Biochemist: This site mixes charged side chains, exposed backbone and hydrophobic patches. How can a small helical binder cover the greasy parts without stranding polar groups? The target is a DUF4258 domain-containing protein from Halobacteriovoraceae.

Target sequence: MRTSEHAINRFKKRIGVELSYEELTEVETLISKQECSELVKWEKGNDVSVYKVKWRELTFYAIYNTEAEKIISFKNLDEDIYIDAEKYFNEY

Starting minibinder: QSNFSDDEIENFVENALINFGGRPELAFKILMKVLDMNYEEIIDFFPDDYLKFYREAFLKIILKNQ

Folding the sequences together gives this model.
Amino acid sequence: MRTSEHAINRFKKRIGVELSYEELTEVETLISKQECSELVKWEKGNDVSVYKVKWRELTFYAIYNTEAEKIISFKNLDEDIYIDAEKYFNEY
Amino acid sequence: QSNFSDDEIENFVENALINFGGRPELAFKILMKVLDMNYEEIIDFFPDDYLKFYREAFLKIILKNQ
Repeated sequence: MRTSEHAINRFKKRIGVELSYEELTEVETLISKQECSELVKWEKGNDVSVYKVKWRELTFYAIYNTEAEKIISFKNLDEDIYIDAEKYFNEY
Repeated sequence: QSNFSDDEIENFVENALINFGGRPELAFKILMKVLDMNYEEIIDFFPDDYLKFYREAFLKIILKNQ
């Protein structure tokens, strides 16, 4: 599955709207130009970041690859974006 | 537990990339442990952009085991 096709499918599933490829590019441009978008989660050395994006009347998370300049997935605002790594280390 | 839905697997991978994409060996070990999947199963499940991340982590694990 191509990355853009995957992102569109996740938007439909999680947000409820079917994006065209042109609309996906519009949302990606908001992130690359830092307009109507806010970085909410990123760590140093990670090419993948999470942006909170307002596009038209919708607000959502976009999971963005900064190297490729592409959205790889979307989440609605109620979804969990964290993993506690210490949980897995403490089982030793 | 032994079987997650495709949606649950994707959510774990997305969260591993978000939280540990700068530490791909850790991300990969967590995913293998949580999902009870080997590297081929994880790589075959995901889109091409995820493959870059997992290929690098997988190669490091192979090189360490030599």

Structural biologist: It has to replace the water it displaces with suitable partners. All structures and binding outcomes here are computed, not measured. Changed residues belong to the binder, and the partners they touch belong to the target.

Biochemist: Start with Phe20Tyr/Gly22Ser/Pro47Met. Phe20 rests on target Ile83 and Ala85, Gly22 grazes the Glu43 loop, and Pro47 meets His6.

Structural biologist: Predicted affinity is essentially unchanged, so the starting design stays. Tyr20 adds hydrogen bonds to the Ile83 and Ala85 backbone, and Ser22 bonds to Glu43, but Met47 finds no lasting partner. Gains and losses may cancel.

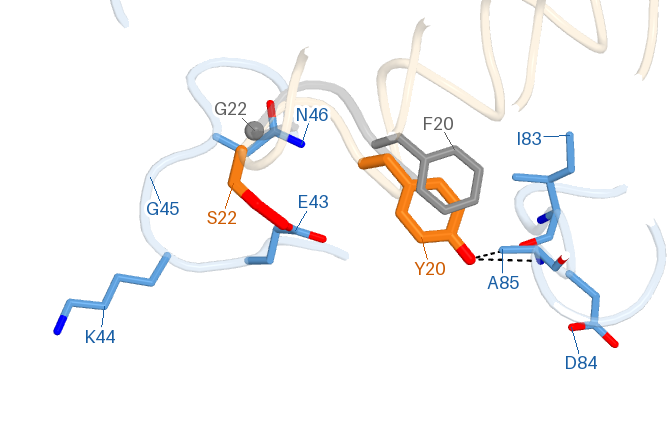
Phe20Tyr and Gly22Ser near target Glu43, Ile83 and Ala85, with old side chains gray, new ones orange and target residues blue. Only one of the repeated predictions is pictured each time, with dashes for its possible hydrogen bonds; some don't hold up in repeat predictions, and the text doesn't count them.

Biochemist: What about Glu10Gln/Glu14Phe/Leu17Val? Glu10 pairs with target Arg10, Glu14 with Arg14 and Lys75, and Leu17's backbone bonds to Asn46.

Structural biologist: That ranks far worse, with no reliable placement of the binder. Removing acids that face a basic patch is a plausible cause.

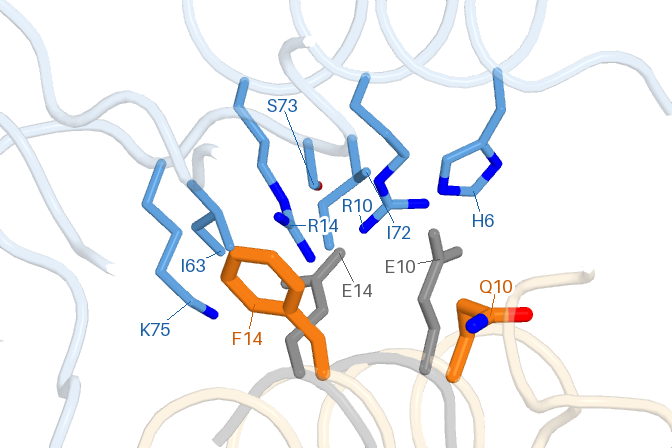
Glu14Phe and Glu10Gln overlaid on the earlier pose, near target Arg10, Arg14 and Lys75.

Biochemist: And Phe20Tyr/Ile30Leu/Pro47Glu? Phe20 and Pro47 sit as before, while Ile30, in the second helix, touches target Tyr88.

Structural biologist: This is a better predicted binder and becomes the best design so far. Tyr20 again bonds to target backbone, Leu30 spreads across Ile83, Ala85, Tyr88 and Phe89, and Glu47 has no stable contact. Leucine may fit that hydrophobic patch better, though no change is isolated.

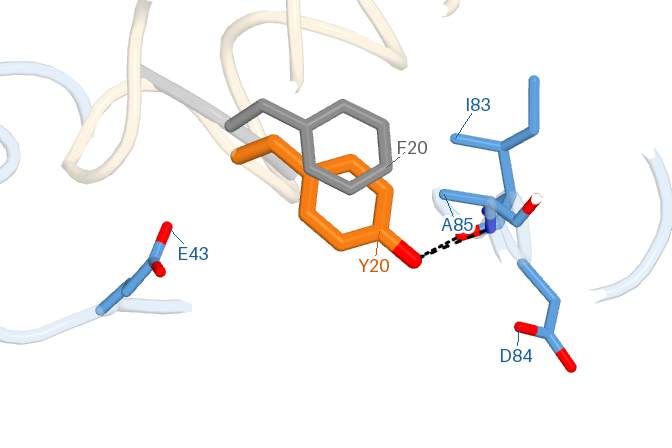
Phe20Tyr beside target Ile83, Asp84 and Ala85.

Biochemist: From there, Glu14Lys/Ala16Trp/Asp48Gln? Glu14 has its salt bridges and a bond to target Ser73, Ala16 skims Ile83, and Asp48 has no regular partner.

Structural biologist: The modelled interface deteriorates sharply, leaving the pose uncertain. Lysine would face the like charges of Arg14 and Lys75, and tryptophan may crowd the helix.

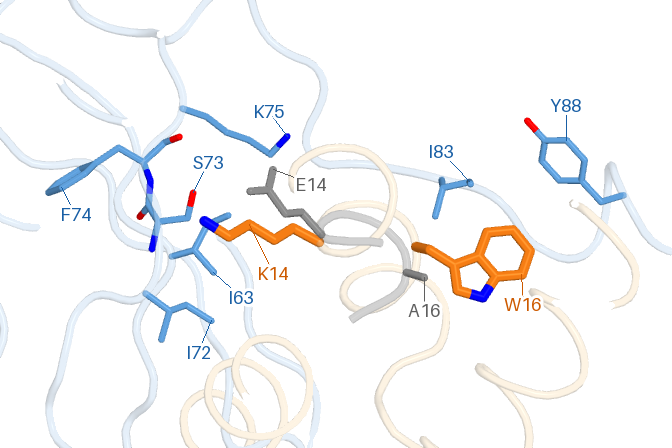
Glu14Lys and Ala16Trp on the earlier pose, near target Ser73, Lys75 and Ile83.

Biochemist: Consider Glu10Gln/Phe12Met/Glu14His. Both glutamates hold the basic patch, Glu10 also bonds to target His6, and Phe12 brushes Ile83.

Structural biologist: It is a much poorer predicted binder, without a dependable pose. Neither glutamine nor histidine supplies negative charge, which probably matters here.

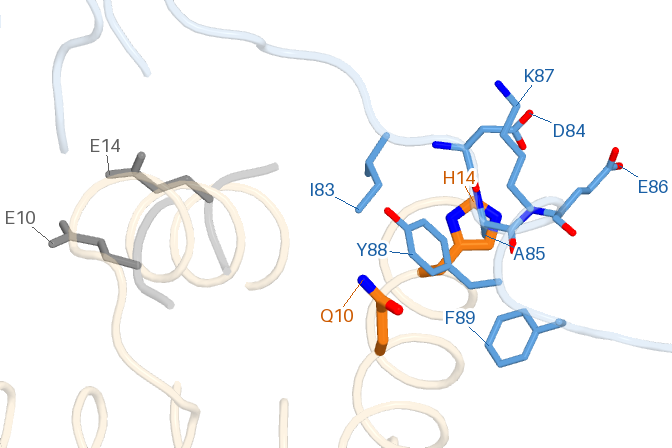
Glu14His and Glu10Gln overlaid on the earlier pose, with target Ile83, Tyr88 and Phe89 drawn.

Biochemist: How does Ile18Thr/Leu26Tyr/Phe53Lys fare? Ile18 lies against target Lys41, Val50 and Ile63, Leu26 against Phe89, and Phe53 against Thr3 and Ile72.

Structural biologist: It ranks about level and isn't kept. Thr18 retains Val50 and Ile63 but loses Lys41, Tyr26 adds Ala85, and Lys53 pairs with Glu67. The new contacts may just offset the lost packing.

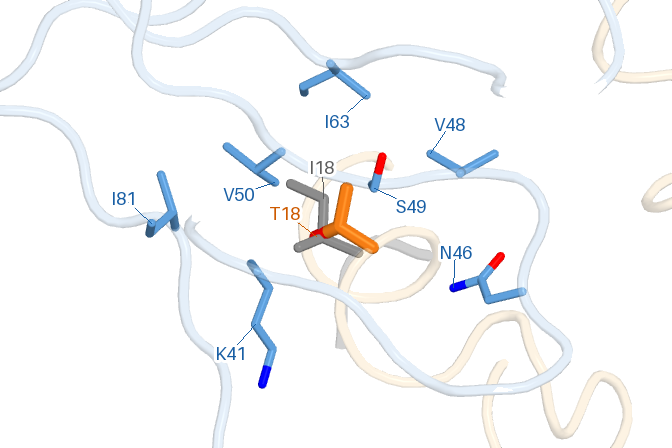
Ile18Thr among target Lys41, Val50 and Ile63.

Biochemist: Next is Asn11Ser/Tyr50Gly/Phe53Arg. Asn11 bonds to target Lys75, the loop residue Tyr50 leans on His6, and Phe53 covers Thr3 and Ile72.

Structural biologist: Predicted affinity increases, making this the best design so far. Ser11 keeps the Lys75 bond, Gly50's backbone bonds to Thr3 and Asn65, and Arg53 forms a salt bridge with Asp47. Shedding the ring may let the loop approach, while arginine suits the acidic neighborhood.

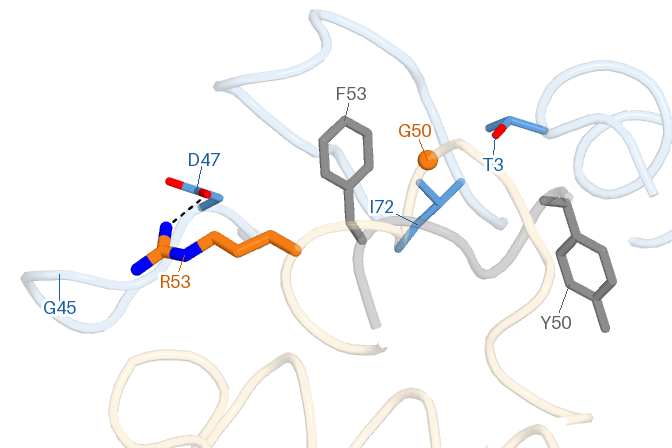
Tyr50Gly and Phe53Arg near target Thr3, Asp47 and Ile72, with the old binder laid onto the new pose.

Biochemist: Then Ala16Val/Leu17Ile/Asp48Pro? Ala16 is just within reach of target Ile83, Leu17's backbone holds Asn46, and Asp48 now bonds to Thr3.

Structural biologist: That is computed to be strongly unfavorable. The binder shifts, and none of the new residues keeps a stable contact. Proline may distort the loop, and valine is a poor helix former.

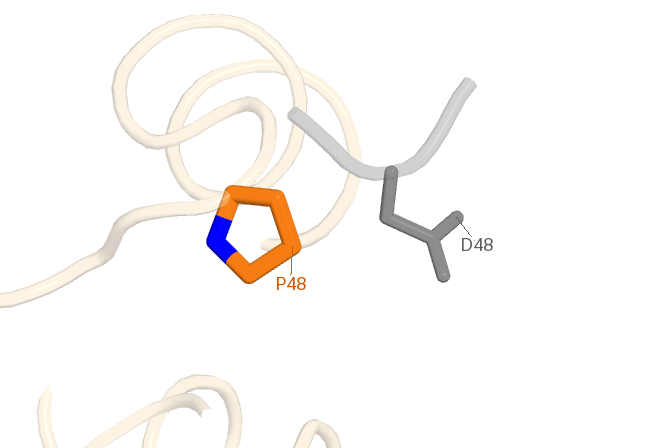
Asp48Pro with the old binder laid onto the new pose and no target residue near enough to draw.

Biochemist: What of Leu17Ile/Gly22Ser/Glu40Gln? Leu17 bonds to target Asn46, Gly22 hardly meets the Glu43 loop, and Glu40 has no consistent partner.

Structural biologist: It ranks worse. Yet Ile17 keeps the backbone bond and adds Val48, Ser22 bonds to Glu43, and Gln40 stays uninvolved. The contacts don't explain the decline.

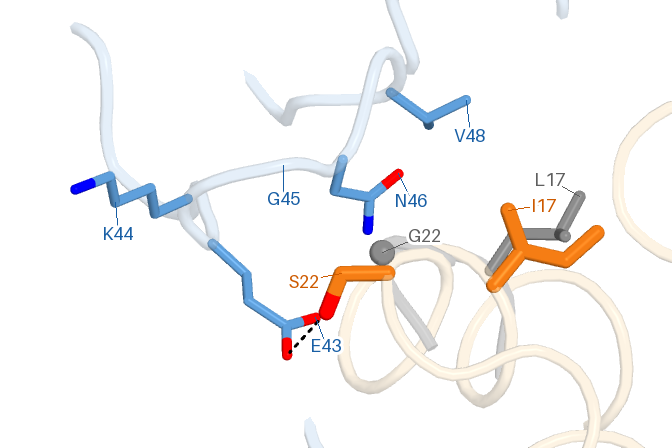
Gly22Ser and Leu17Ile beside target Glu43, Asn46 and Val48.

Biochemist: Take Asn19Thr/Tyr20Ile/Asp48Gly. Asn19 links target Lys41 to the Ile81 backbone, Tyr20 bonds to Ile83 and Ala85, and Asp48 to Thr3.

Structural biologist: Predicted affinity decreases steeply, and no convincing pose emerges. Threonine may be too short to bridge, and isoleucine has no hydroxyl to offer the target's backbone.

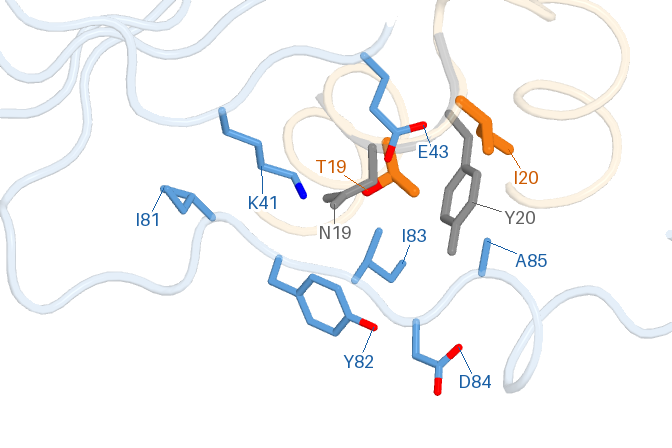
Asn19Thr and Tyr20Ile near target Lys41, Ile81, Ile83 and Ala85.

Biochemist: And Ile18Tyr/Asn19Val/Gly22Tyr? Ile18 nestles by target Val50 and Ile63, Asn19 makes that bridge, and Gly22 skirts the Glu43 loop.

Structural biologist: This ranks far worse, and its placement is unresolved. The rings may be too bulky, and valine cannot replace the amide's hydrogen bonds.

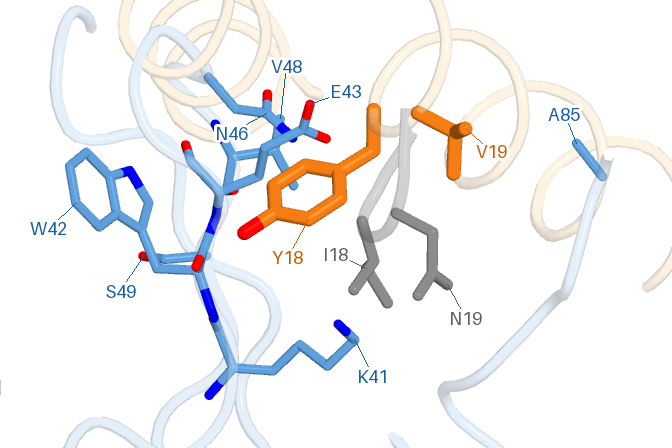
Ile18Tyr and Asn19Val on the earlier pose, near target Lys41, Glu43 and Asn46.

Biochemist: What happens with Leu17Ile/Gly22Ser/Tyr39Asp? Leu17 and Gly22 still flank the target's Asn46 loop, and Tyr39, in the third helix, makes no lasting contact.

Structural biologist: The modelled interface improves greatly, giving a new best design so far. Ile17 holds Asn46, and Ser22 bonds to Glu43 while fitting against Gly45 and Asn46. That pair ranked worse alongside Glu40Gln, so the difference lies in gaining Asp39, keeping Glu40, or both. Neither touches the target steadily, so an effect on the binder's fold or charge is only a guess.

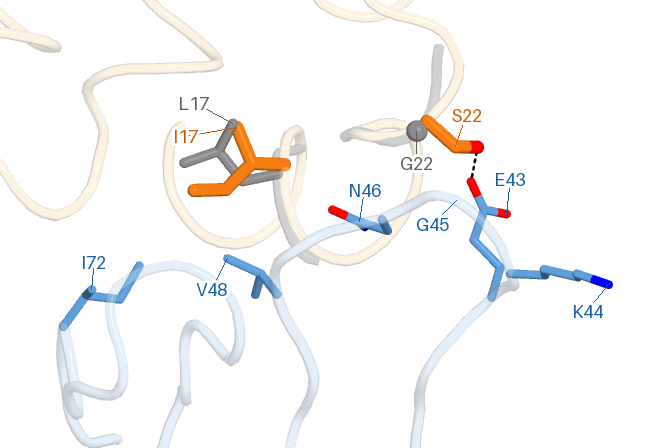
Gly22Ser and Leu17Ile near target Glu43, Gly45 and Asn46.

Biochemist: On that background, Asn15His/Leu26Lys/Tyr54Phe? Asn15 bonds to target Lys75 and the Asp80 backbone, Leu26 covers Ala85 and Phe89, and Tyr54 bonds to Asn46 and the backbone of Asp47 and Val48.

Structural biologist: It is a far poorer predicted binder, with no trustworthy pose. Histidine may misfit the polar network, lysine brings charge to a greasy patch, and phenylalanine lacks the hydroxyl.

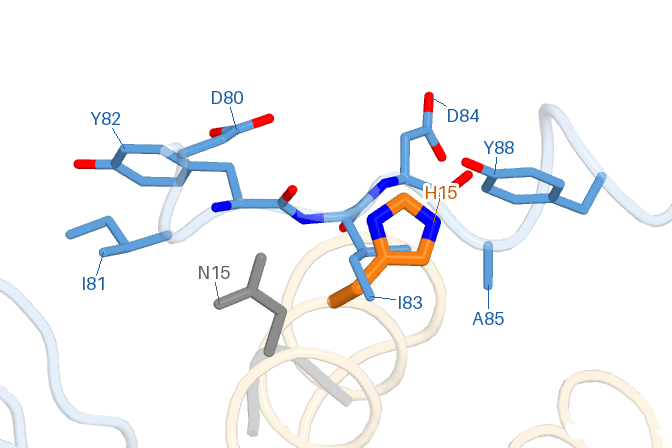
Asn15His overlaid on the earlier pose, near target Asp80, Ile81 and Ile83.

Biochemist: How about Ile18Ala/Lys33Leu/Arg53Asn? Ile18 fills the space by target Val50 and Ile63, Lys33 lies on Phe89, and Arg53 pairs with Asp47.

Structural biologist: Predicted affinity decreases markedly. Ala18 retains only its backbone bond to Asn46, Leu33 adds Tyr88, and Asn53 trades the salt bridge for hydrogen bonds to Asp47 and Asn65. Lost packing and charge pairing probably outweigh the additions.

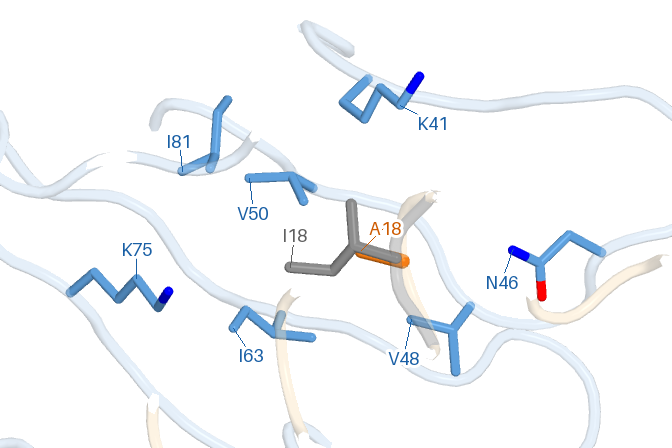
Ile18Ala facing target Lys41, Val50 and Ile63.

Biochemist: Now Asp7Ser/Ser11Arg/Tyr54Arg. Asp7 pairs with target Lys13 and Arg14, Ser11 bonds to Lys75, and Tyr54 grips the Asn46 loop.

Structural biologist: The set is computed to be highly unfavorable, and the pose is undetermined. Losing an acid and adding arginine beside the basic patch likely causes repulsion, while Tyr54's ring is also gone.

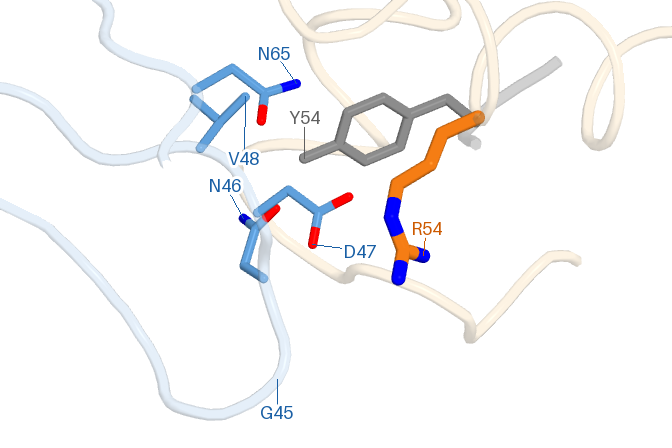
Tyr54Arg on the earlier pose, beside target Asn46, Asp47 and Val48.

Biochemist: And Asn15Glu/Tyr20Ala/Leu26Tyr? Asn15 bonds to the target's Asp80 backbone, Tyr20 covers Ile83 and Ala85, and Leu26 meets Phe89.

Structural biologist: That ranks much worse, with no clear docking position. Glutamate cannot donate a hydrogen bond as asparagine does, and alanine removes the ring. Tyr26 appeared in a neutral step, so it is less suspect.

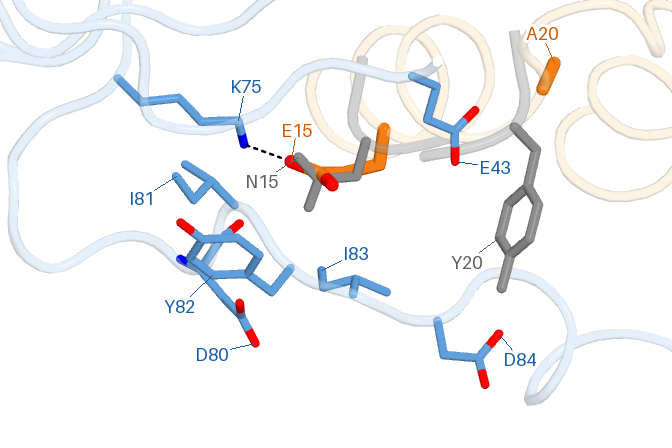
Asn15Glu and Tyr20Ala overlaid on the earlier pose, near target Lys75, Asp80 and Ile83.

Biochemist: What about Ile18Leu/Gly50Trp/Tyr54Asn? Ile18 touches target Lys41, Val50 and Ile63, Gly50 bonds to Thr3 and Asn65, and Tyr54 holds the Asn46 loop.

Structural biologist: The modelled interface deteriorates badly. Leu18 keeps Val50 and Ile63, but Trp50 and Asn54 lose steady hold of the target. Tryptophan probably blocks the loop's close approach, and asparagine may lack tyrosine's reach.

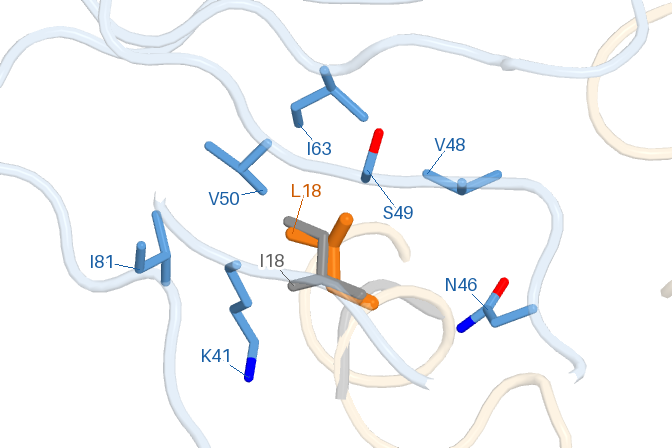
Ile18Leu beside target Lys41, Val50 and Ile63.

Biochemist: Consider Phe12Glu/Ile17Leu/Leu30Phe. Phe12 now rests on target Ile83, Ile17 bonds to Asn46, and Leu30 spans the patch from Ile83 to Phe89.

Structural biologist: Predicted affinity decreases substantially. Leu17 keeps its bond, but Glu12 leaves Ile83 and Phe30 loses Ala85. Binder Glu10's salt bridge and Tyr20's bond to Ile83 also go, suggesting that altered packing disturbs the wider fit.

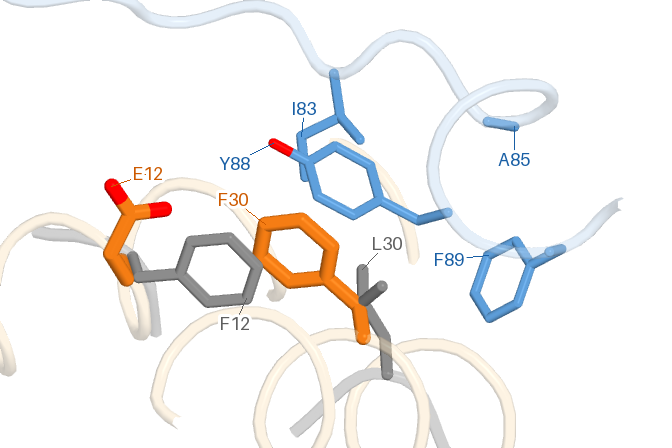
Leu30Phe and Phe12Glu by target Ile83, Ala85, Tyr88 and Phe89.

Biochemist: And Asn19Gln/Val34Ile/Tyr54Phe? Asn19 bridges target Lys41 and Ile81, Val34 touches Tyr88, and Tyr54 bonds along the Asn46 loop.

Structural biologist: It ranks far worse and yields no credible pose. Though the changes look conservative, a longer amide and a missing hydroxyl could break closely spaced hydrogen bonds.

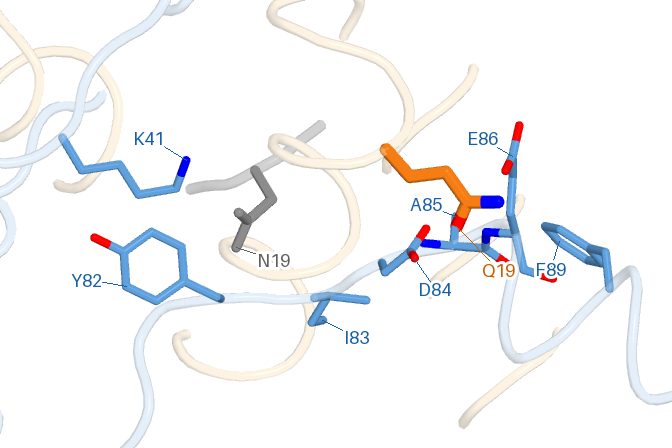
Asn19Gln on the earlier pose, near target Lys41, Tyr82 and Ile83.

Biochemist: Which design comes out best overall?

Structural biologist: The one carrying Asn11Ser/Leu17Ile/Phe20Tyr/Gly22Ser/Ile30Leu/Tyr39Asp/Pro47Glu/Tyr50Gly/Phe53Arg. It is a far better predicted binder than the start, with a confidently modelled interface.

Final sequence: QSNFSDDEIESFVENAIINYGSRPELAFKLLMKVLDMNDEEIIDFFEDDGLKRYREAFLKIILKNQ

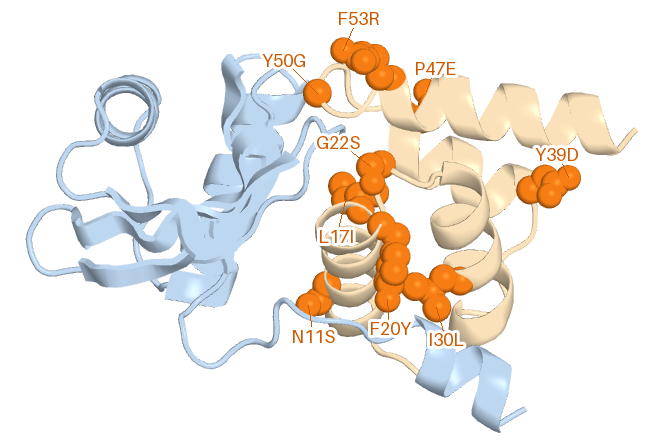
The final complex, with the target pale blue, the binder pale orange and changed side chains as orange spheres.

Biochemist: So what does this target want from a binder?

Structural biologist: The changes came in groups, so individual preferences are inferences. The predictions favor acids at binder positions 7, 10 and 14, facing target Arg10, Lys13, Arg14 and Lys75. They favor asparagines at 15 and 19 and tyrosines at 20 and 54 for bonding to exposed target backbone. Ile18 suits Val50 and Ile63, while Phe12, Leu26 and Leu30 cover the patch from Ile83 to Phe89. Small residues fit at 11, 22 and 50, and Arg53 complements target Asp47. Asp39 with Glu40 is favored for reasons the contacts don't reveal.

The predictions argue against positive charge facing the basic patch, bulky rings at 18, 22 or 50, charge on the hydrophobic patch, and even modest substitutions of the residues that bond to the target's backbone.